# A nanobody against an anti-sigma factor antagonist

The starting design was a 123-residue nanobody modelled against an anti-sigma factor antagonist from Pseudonocardiaceae, or possibly one domain of that protein. Nothing here was measured: structures and binding effects alike are computational predictions.

Target sequence: MSELDAAAVVTVGSDVVRGVPVLRVAGEIDTNVADEVRRALLPWLDGLRGPGVLDLTGVRFMASTGLSLLIEAARRRPAKLVLATAQRGVLRPLQLTGMSALLPTHPTVDLAVDAQLGAALAGMPSTA

Starting design: QWQLVESGGGLVQAGGSLRLSCTASGFTFSDYIMGWYRQTAGNEREWVAFIFTIGSTLYADSVKGRFTISRDNAKNTVYLQMNSLKPEDTAVYYCAAIAPSFVLPNTEEAFYWGQGTPVTVSS

Here is the predicted structure of the unmutated complex.
Amino acid sequence: MSELDAAAVVTVGSDVVRGVPVLRVAGEIDTNVADEVRRALLPWLDGLRGPGVLDLTGVRFMASTGLSLLIEAARRRPAKLVLATAQRGVLRPLQLTGMSALLPTHPTVDLAVDAQLGAALAGMPSTA
Amino acid sequence: QWQLVESGGGLVQAGGSLRLSCTASGFTFSDYIMGWYRQTAGNEREWVAFIFTIGSTLYADSVKGRFTISRDNAKNTVYLQMNSLKPEDTAVYYCAAIAPSFVLPNTEEAFYWGQGTPVTVSS
Repeated sequence: MSELDAAAVVTVGSDVVRGVPVLRVAGEIDTNVADEVRRALLPWLDGLRGPGVLDLTGVRFMASTGLSLLIEAARRRPAKLVLATAQRGVLRPLQLTGMSALLPTHPTVDLAVDAQLGAALAGMPSTA
Repeated sequence: QWQLVESGGGLVQAGGSLRLSCTASGFTFSDYIMGWYRQTAGNEREWVAFIFTIGSTLYADSVKGRFTISRDNAKNTVYLQMNSLKPEDTAVYYCAAIAPSFVLPNTEEAFYWGQGTPVTVSS
């Protein structure tokens, strides 16, 4: 029985992929769970010493409260965070609001990790 | 002992093609980001292309569409196919092997360079 509603269950977990911190979120981000996601996301962001990835590949839907949270995250750590997602329910709101420029998106975690490593490499001093 | 050995440089006419190779030993090649840099006289070495451990690639704007980086993990070799070469591509090209952990803060580990292979593009 239970509330079979998977939307009442959001999971948030931290990971590291090839040295890059990754925060994994799965489920649907609506008003009911936005505070739970926020309580995990903001401390994780504050702990970043370098680039990070927010893994939204498991997020099928994101309400306006989820978008507001992503805007807050982008402002809190400018240029430190990229998103991993291929879900229309996440991509479309980002496109429509222009947030894609502040929060670059990549279709998979592996590609997002490589983008962060690439950005760091491109910014390194080029003298050997 | 690690080693990176570049080859394939030389003299080529503008509009021509060259393929650079770099063979690695002494480390687990498949765990490293491989890259090509280039340097002209009096200038800093600049990045050209990277290929990541999962096969994704990144190119400098000046070479996009003309250069292709690839890797063969079975041969411990990274390649740079350079097409539509221009005189401004003239440089010494260096192979690099970069541990992902080195790119991140507080790492002291592996960034390795090859000896360089000269490329001259005549007009």

Residues are numbered sequentially along each chain, without an antibody numbering scheme.

The binder sat on a helical stretch near the target's C-terminus. Its I33, F50, I98 and V103 gathered around target L121, while its CDR2 loop lay along target D110, D114, L117 and G118. CDR3 also reached the target's R18 to V20 segment, and framework residues met the tail at target S126 and A128.

Trial 1. In the variant with F to R at position 52, the binder's predicted hold on the target was far weaker. This CDR2 ring had rested on target D114, L117 and G118, and the variant could not be placed reliably. Arginine might have paired with the aspartate, but probably could not replace a flat, nonpolar face over the leucine and glycine. The starting design remained the parent.

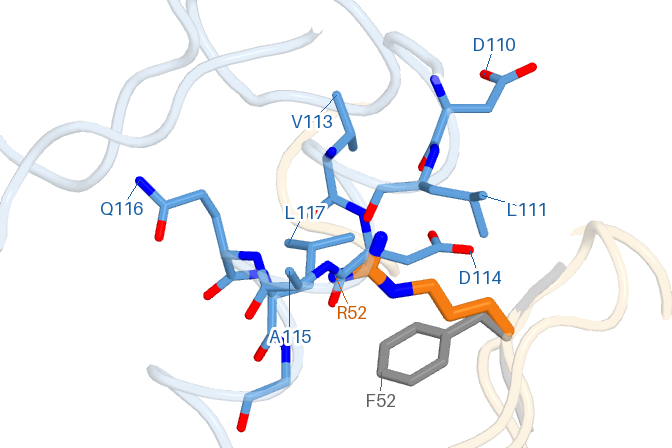
F to R at position 52 near target D114, L117 and G118, with the old side chain gray, the new one orange and target residues blue. Each close-up shows one of several predicted models, with close polar atoms joined by dashes; the description keeps to bonds found in a majority of the models.

Trial 2. In this binder, I to V at position 54 together with L to K at position 58 boosted predicted binding. Within CDR2, the smaller valine kept isoleucine's contact with target D110 but lost that with D114, and lysine lay against target G118 as leucine had. A positive charge may suit this acidic helix, although no salt bridge appeared and neither substitution was tested alone. Both were carried forward.

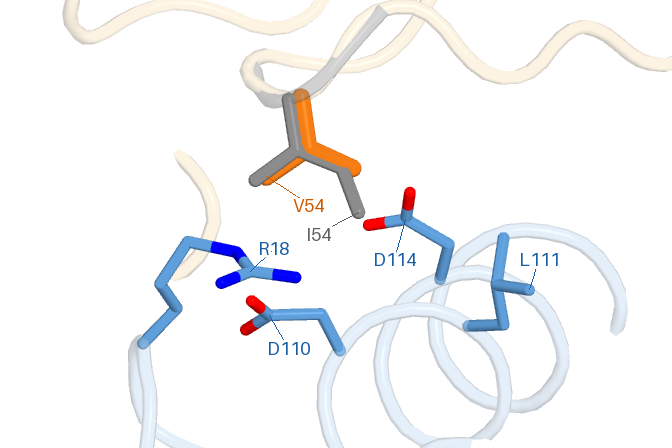
I to V at position 54, with target R18, D110, L111 and D114.

Trial 3. With K to E at position 58, the binder was predicted to grip the target far worse. The lysine had touched target G118, whereas the glutamate variant had no dependable binding arrangement. Reversing the charge may have caused repulsion from a helix already carrying target D110 and D114. The parent kept its lysine.

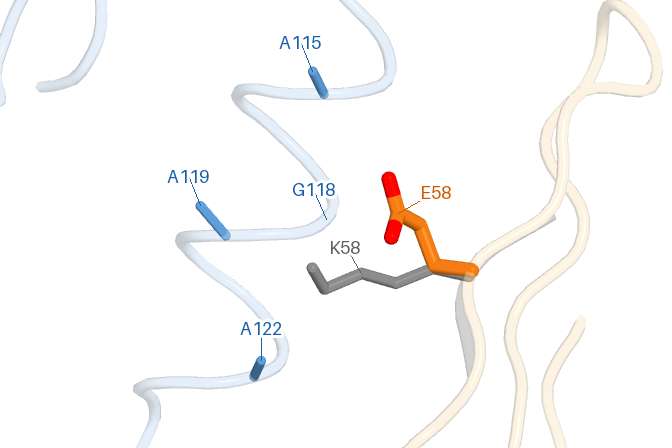
K to E at position 58, with target A115, G118, A119 and A122.

Trial 4. When F to T was made at position 102, computed binding stayed about where it was. The CDR3 phenylalanine had touched target M124, while threonine made no lasting contact. Binder F111, however, gained contacts with target L121 and M124, so one ring may have compensated for the other. The substitution was not adopted.

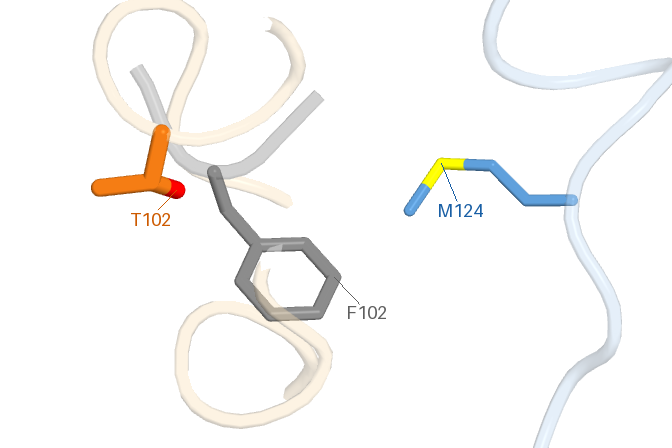
F to T at position 102, with target M124.

Trial 5. The variant with L to R at position 104 showed a large loss in predicted affinity. This CDR3 leucine had nestled among target G19, V20, P51 and L117, and with arginine no convincing complex emerged. That largely nonpolar patch probably offered nothing to repay the cost of stripping water from a charged group. The parent stood.

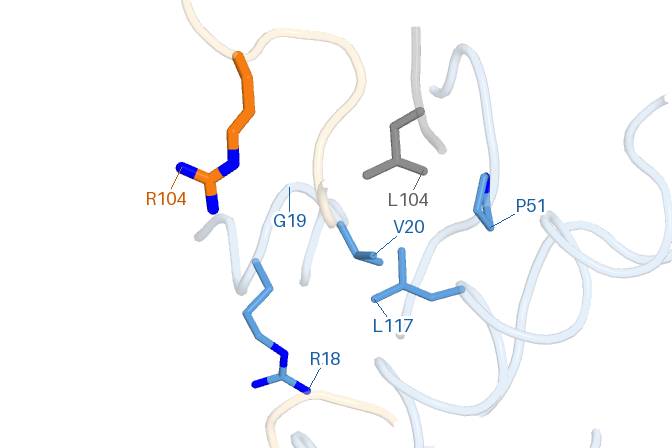
L to R at position 104, with target G19, V20, P51 and L117.

Trial 6. In the variant with I to V at position 98, the modelled hold on the target was weaker. Both side chains touched target L121 from the base of CDR3, so the contacts alone did not explain the decline. Valine, one carbon smaller, may have filled the space less snugly. Isoleucine was retained.

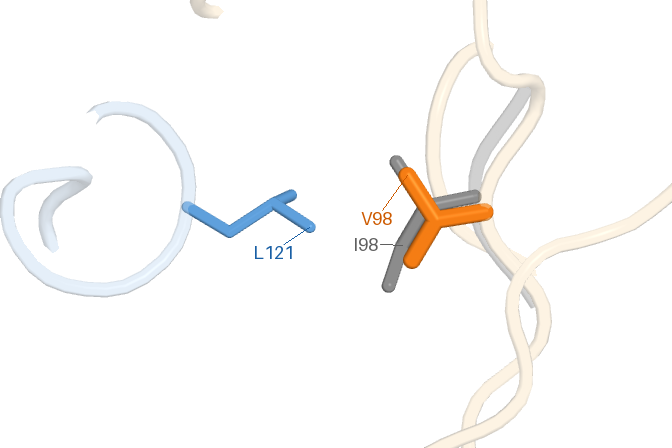
I to V at position 98, with target L121.

Trial 7. In this binder, T to D at position 53 sharply reduced predicted binding. The parent's CDR2 threonine formed a hydrogen bond to target R18, and the variant had no well-defined position on the target. Aspartate often pairs with arginine, but here it may have disturbed the loop or been repelled by the target aspartates beside CDR2. The substitution was dropped.

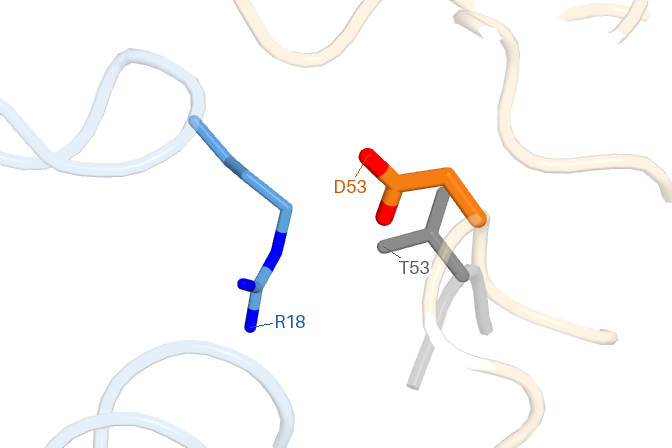
T to D at position 53, with target R18.

Trial 8. With V to G at position 54 and P to S at position 105, the binder's computed grip was far worse. The valine had touched target D110 and the CDR3 proline target R49; afterwards no contacts could be assigned with confidence. Both substitutions remove nonpolar surface and free the backbone, which may have loosened the loops, but their effects could not be separated. Neither was kept.

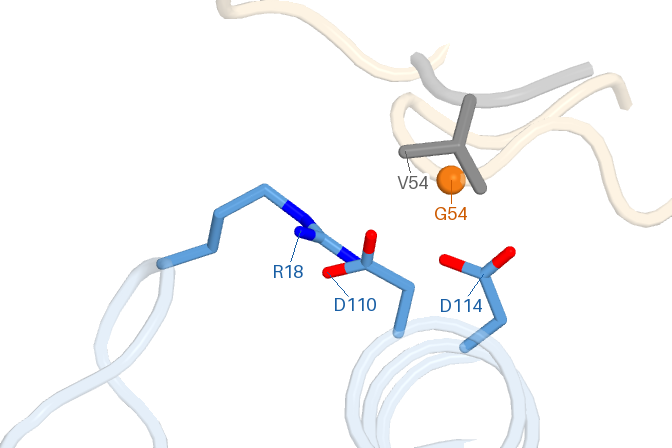
V to G at position 54, with target R18, D110 and D114.

Trial 9. When P to L was made at position 105, predicted binding went up. Proline's contact with target R49 disappeared, and leucine found no steady partner. Elsewhere, binder F111 gained a contact with target M124, and binder V103 lost one with target A120. The benefit was therefore probably indirect, perhaps a resettling of CDR3. This variant became the parent.

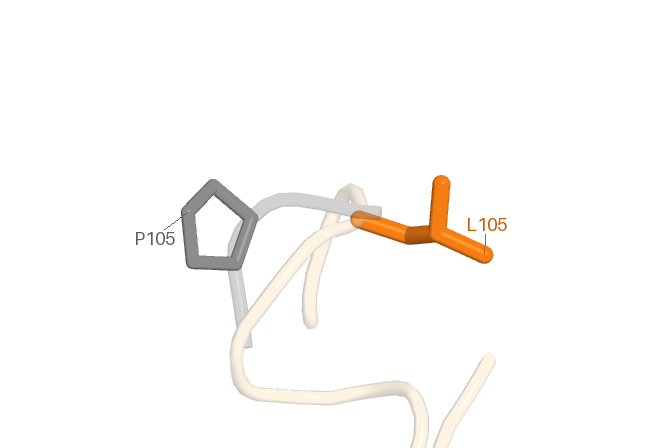
P to L at position 105, with no target residue near enough to be drawn.

Trial 10. The variant with P to I at position 100 and F to W at position 102 showed a large loss in computed affinity. In the parent, the proline met target R18, and the phenylalanine now lay against target L117, A120, L121 and M124. The variant lacked a reliable fit. A bulkier ring may have crowded the helix, or CDR3 may have needed proline's rigidity. The parent was unchanged.

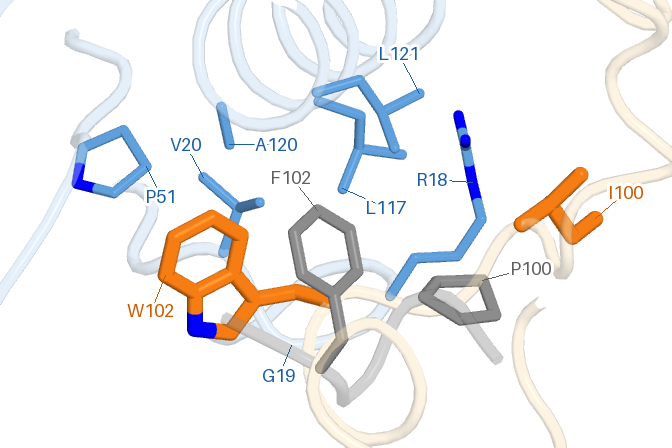
P to I at position 100 and F to W at position 102, with target R18, L117, A120 and L121.

Trial 11. In the variant with F to I at position 50 and T to I at position 53, the predicted hold was much weaker. The ring had pressed against target L121, and the threonine had hydrogen-bonded to target R18. No trustworthy complex was obtained, which could reflect the missing aromatic surface, the missing hydroxyl or both. The pair was discarded.

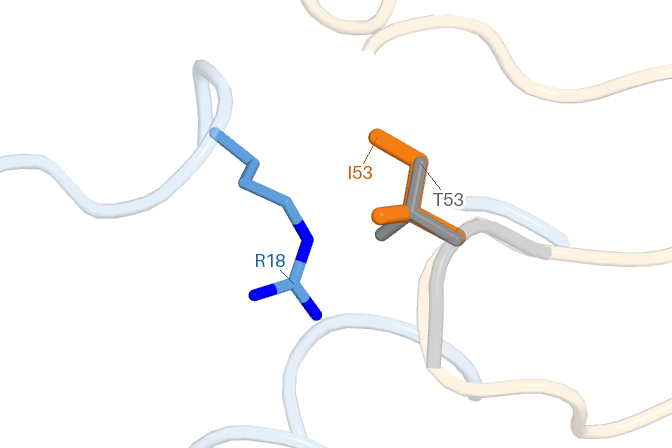
T to I at position 53, with target R18.

Trial 12. In this binder, S to M at position 56 greatly reduced modelled binding. The CDR2 serine had formed a hydrogen bond to target D114, and with methionine the binder's placement became uncertain. The longer side chain has no hydroxyl to donate that bond and was probably also too large for the site. Serine stayed.

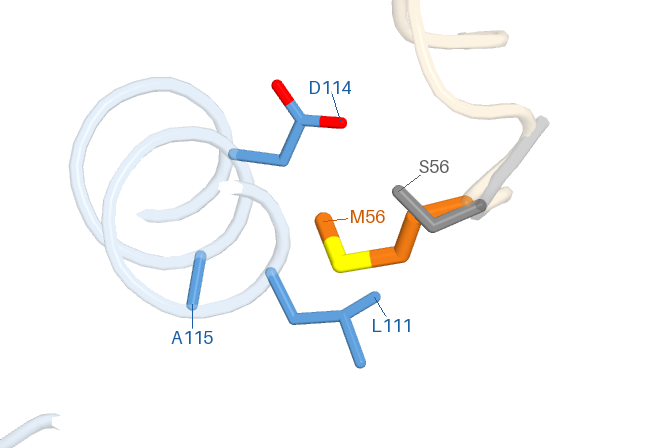
S to M at position 56, with target L111, D114 and A115.

Trial 13. With K to S at position 58, the binder was predicted to grip far worse. Lysine had reached target G118, but serine made no persistent contact. Since both leucine and lysine had touched that residue, reach probably mattered, while the glutamate result suggested that charge mattered too. The parent again kept lysine.

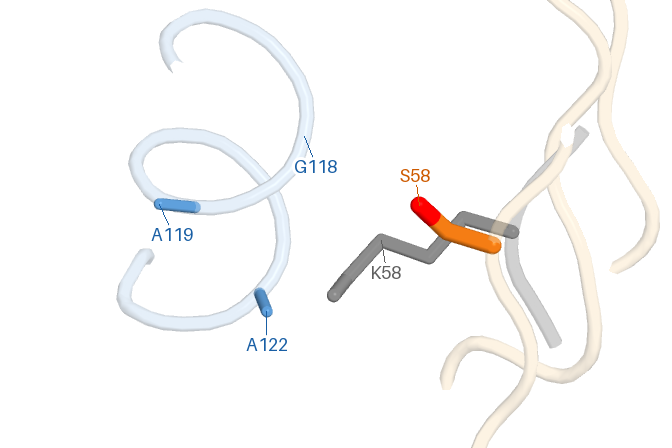
K to S at position 58, with target G118, A119 and A122.

Trial 14. When S to E was made at position 101, computed binding rose. The CDR3 serine had only grazed target R18 and G19, whereas glutamate settled against R18. Its greater length and opposite charge plausibly suited the arginine, though no salt bridge was identified. The variant became the parent.

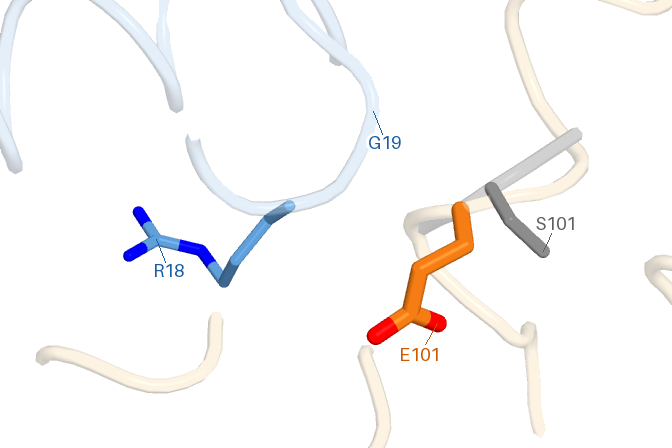
S to E at position 101, with target R18 and G19.

Trial 15. The variant with F to N at position 52 and E to S at position 101 showed a large loss in predicted affinity. It gave up both the ring covering target D114, L117 and G118 and the glutamate beside target R18, and could not be positioned with confidence. Trials 1 and 14 suggested that both losses contributed, in unknown proportion. Neither substitution was retained.

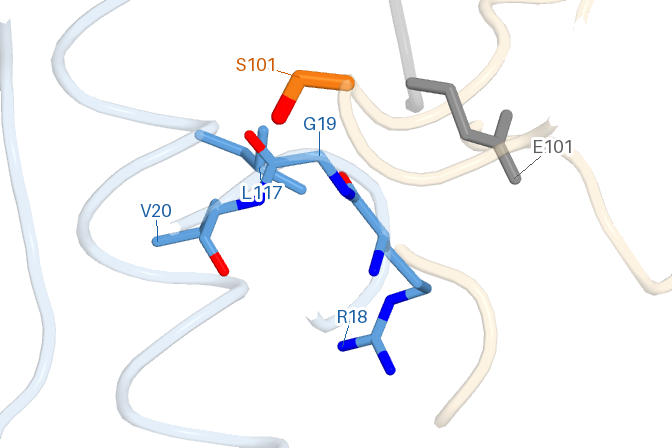
E to S at position 101, with target R18, G19, V20 and L117.

The best design overall came from trial 14 and was predicted to bind far better than the start, with a confidently modelled interface. It carried I to V at position 54, L to K at position 58, S to E at position 101 and P to L at position 105.

Final design: QWQLVESGGGLVQAGGSLRLSCTASGFTFSDYIMGWYRQTAGNEREWVAFIFTVGSTKYADSVKGRFTISRDNAKNTVYLQMNSLKPEDTAVYYCAAIAPEFVLLNTEEAFYWGQGTPVTVSS

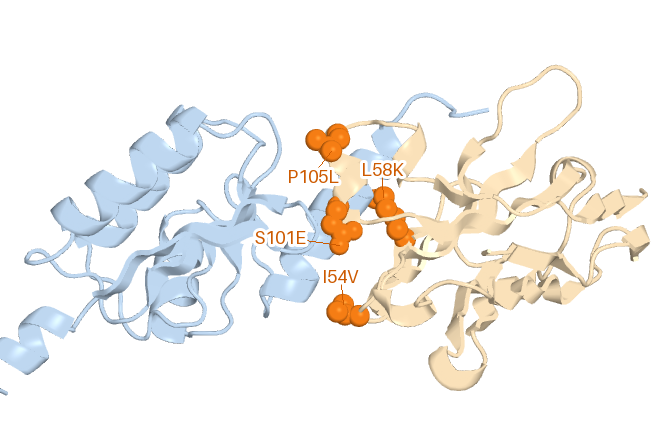
The final complex, with the target pale blue, the binder pale orange and side chains that differ from the start as orange spheres.

For this target, the predictions favored a nonpolar core over its L117 and L121, supplied by binder I33, F50, F52, I98, V103 and F111, with binder L104 covering target V20 and P51. Single substitutions supported phenylalanine over arginine at binder position 52, isoleucine over valine at 98 and leucine over arginine at 104. Around that core, they favored small hydroxyl side chains at 53 and 56 for target R18 and D114, glutamate at 101 beside target R18, and a long, positive side chain at 58. Leucine was preferred to proline at 105, valine at 54 was supported only alongside lysine at 58, and position 102 tolerated threonine in an earlier parent. The changes to avoid, by these predictions, were putting charge into the nonpolar contacts, placing acids at binder positions 53 or 58, shortening 58, and replacing the hydroxyl at 56 with nonpolar bulk.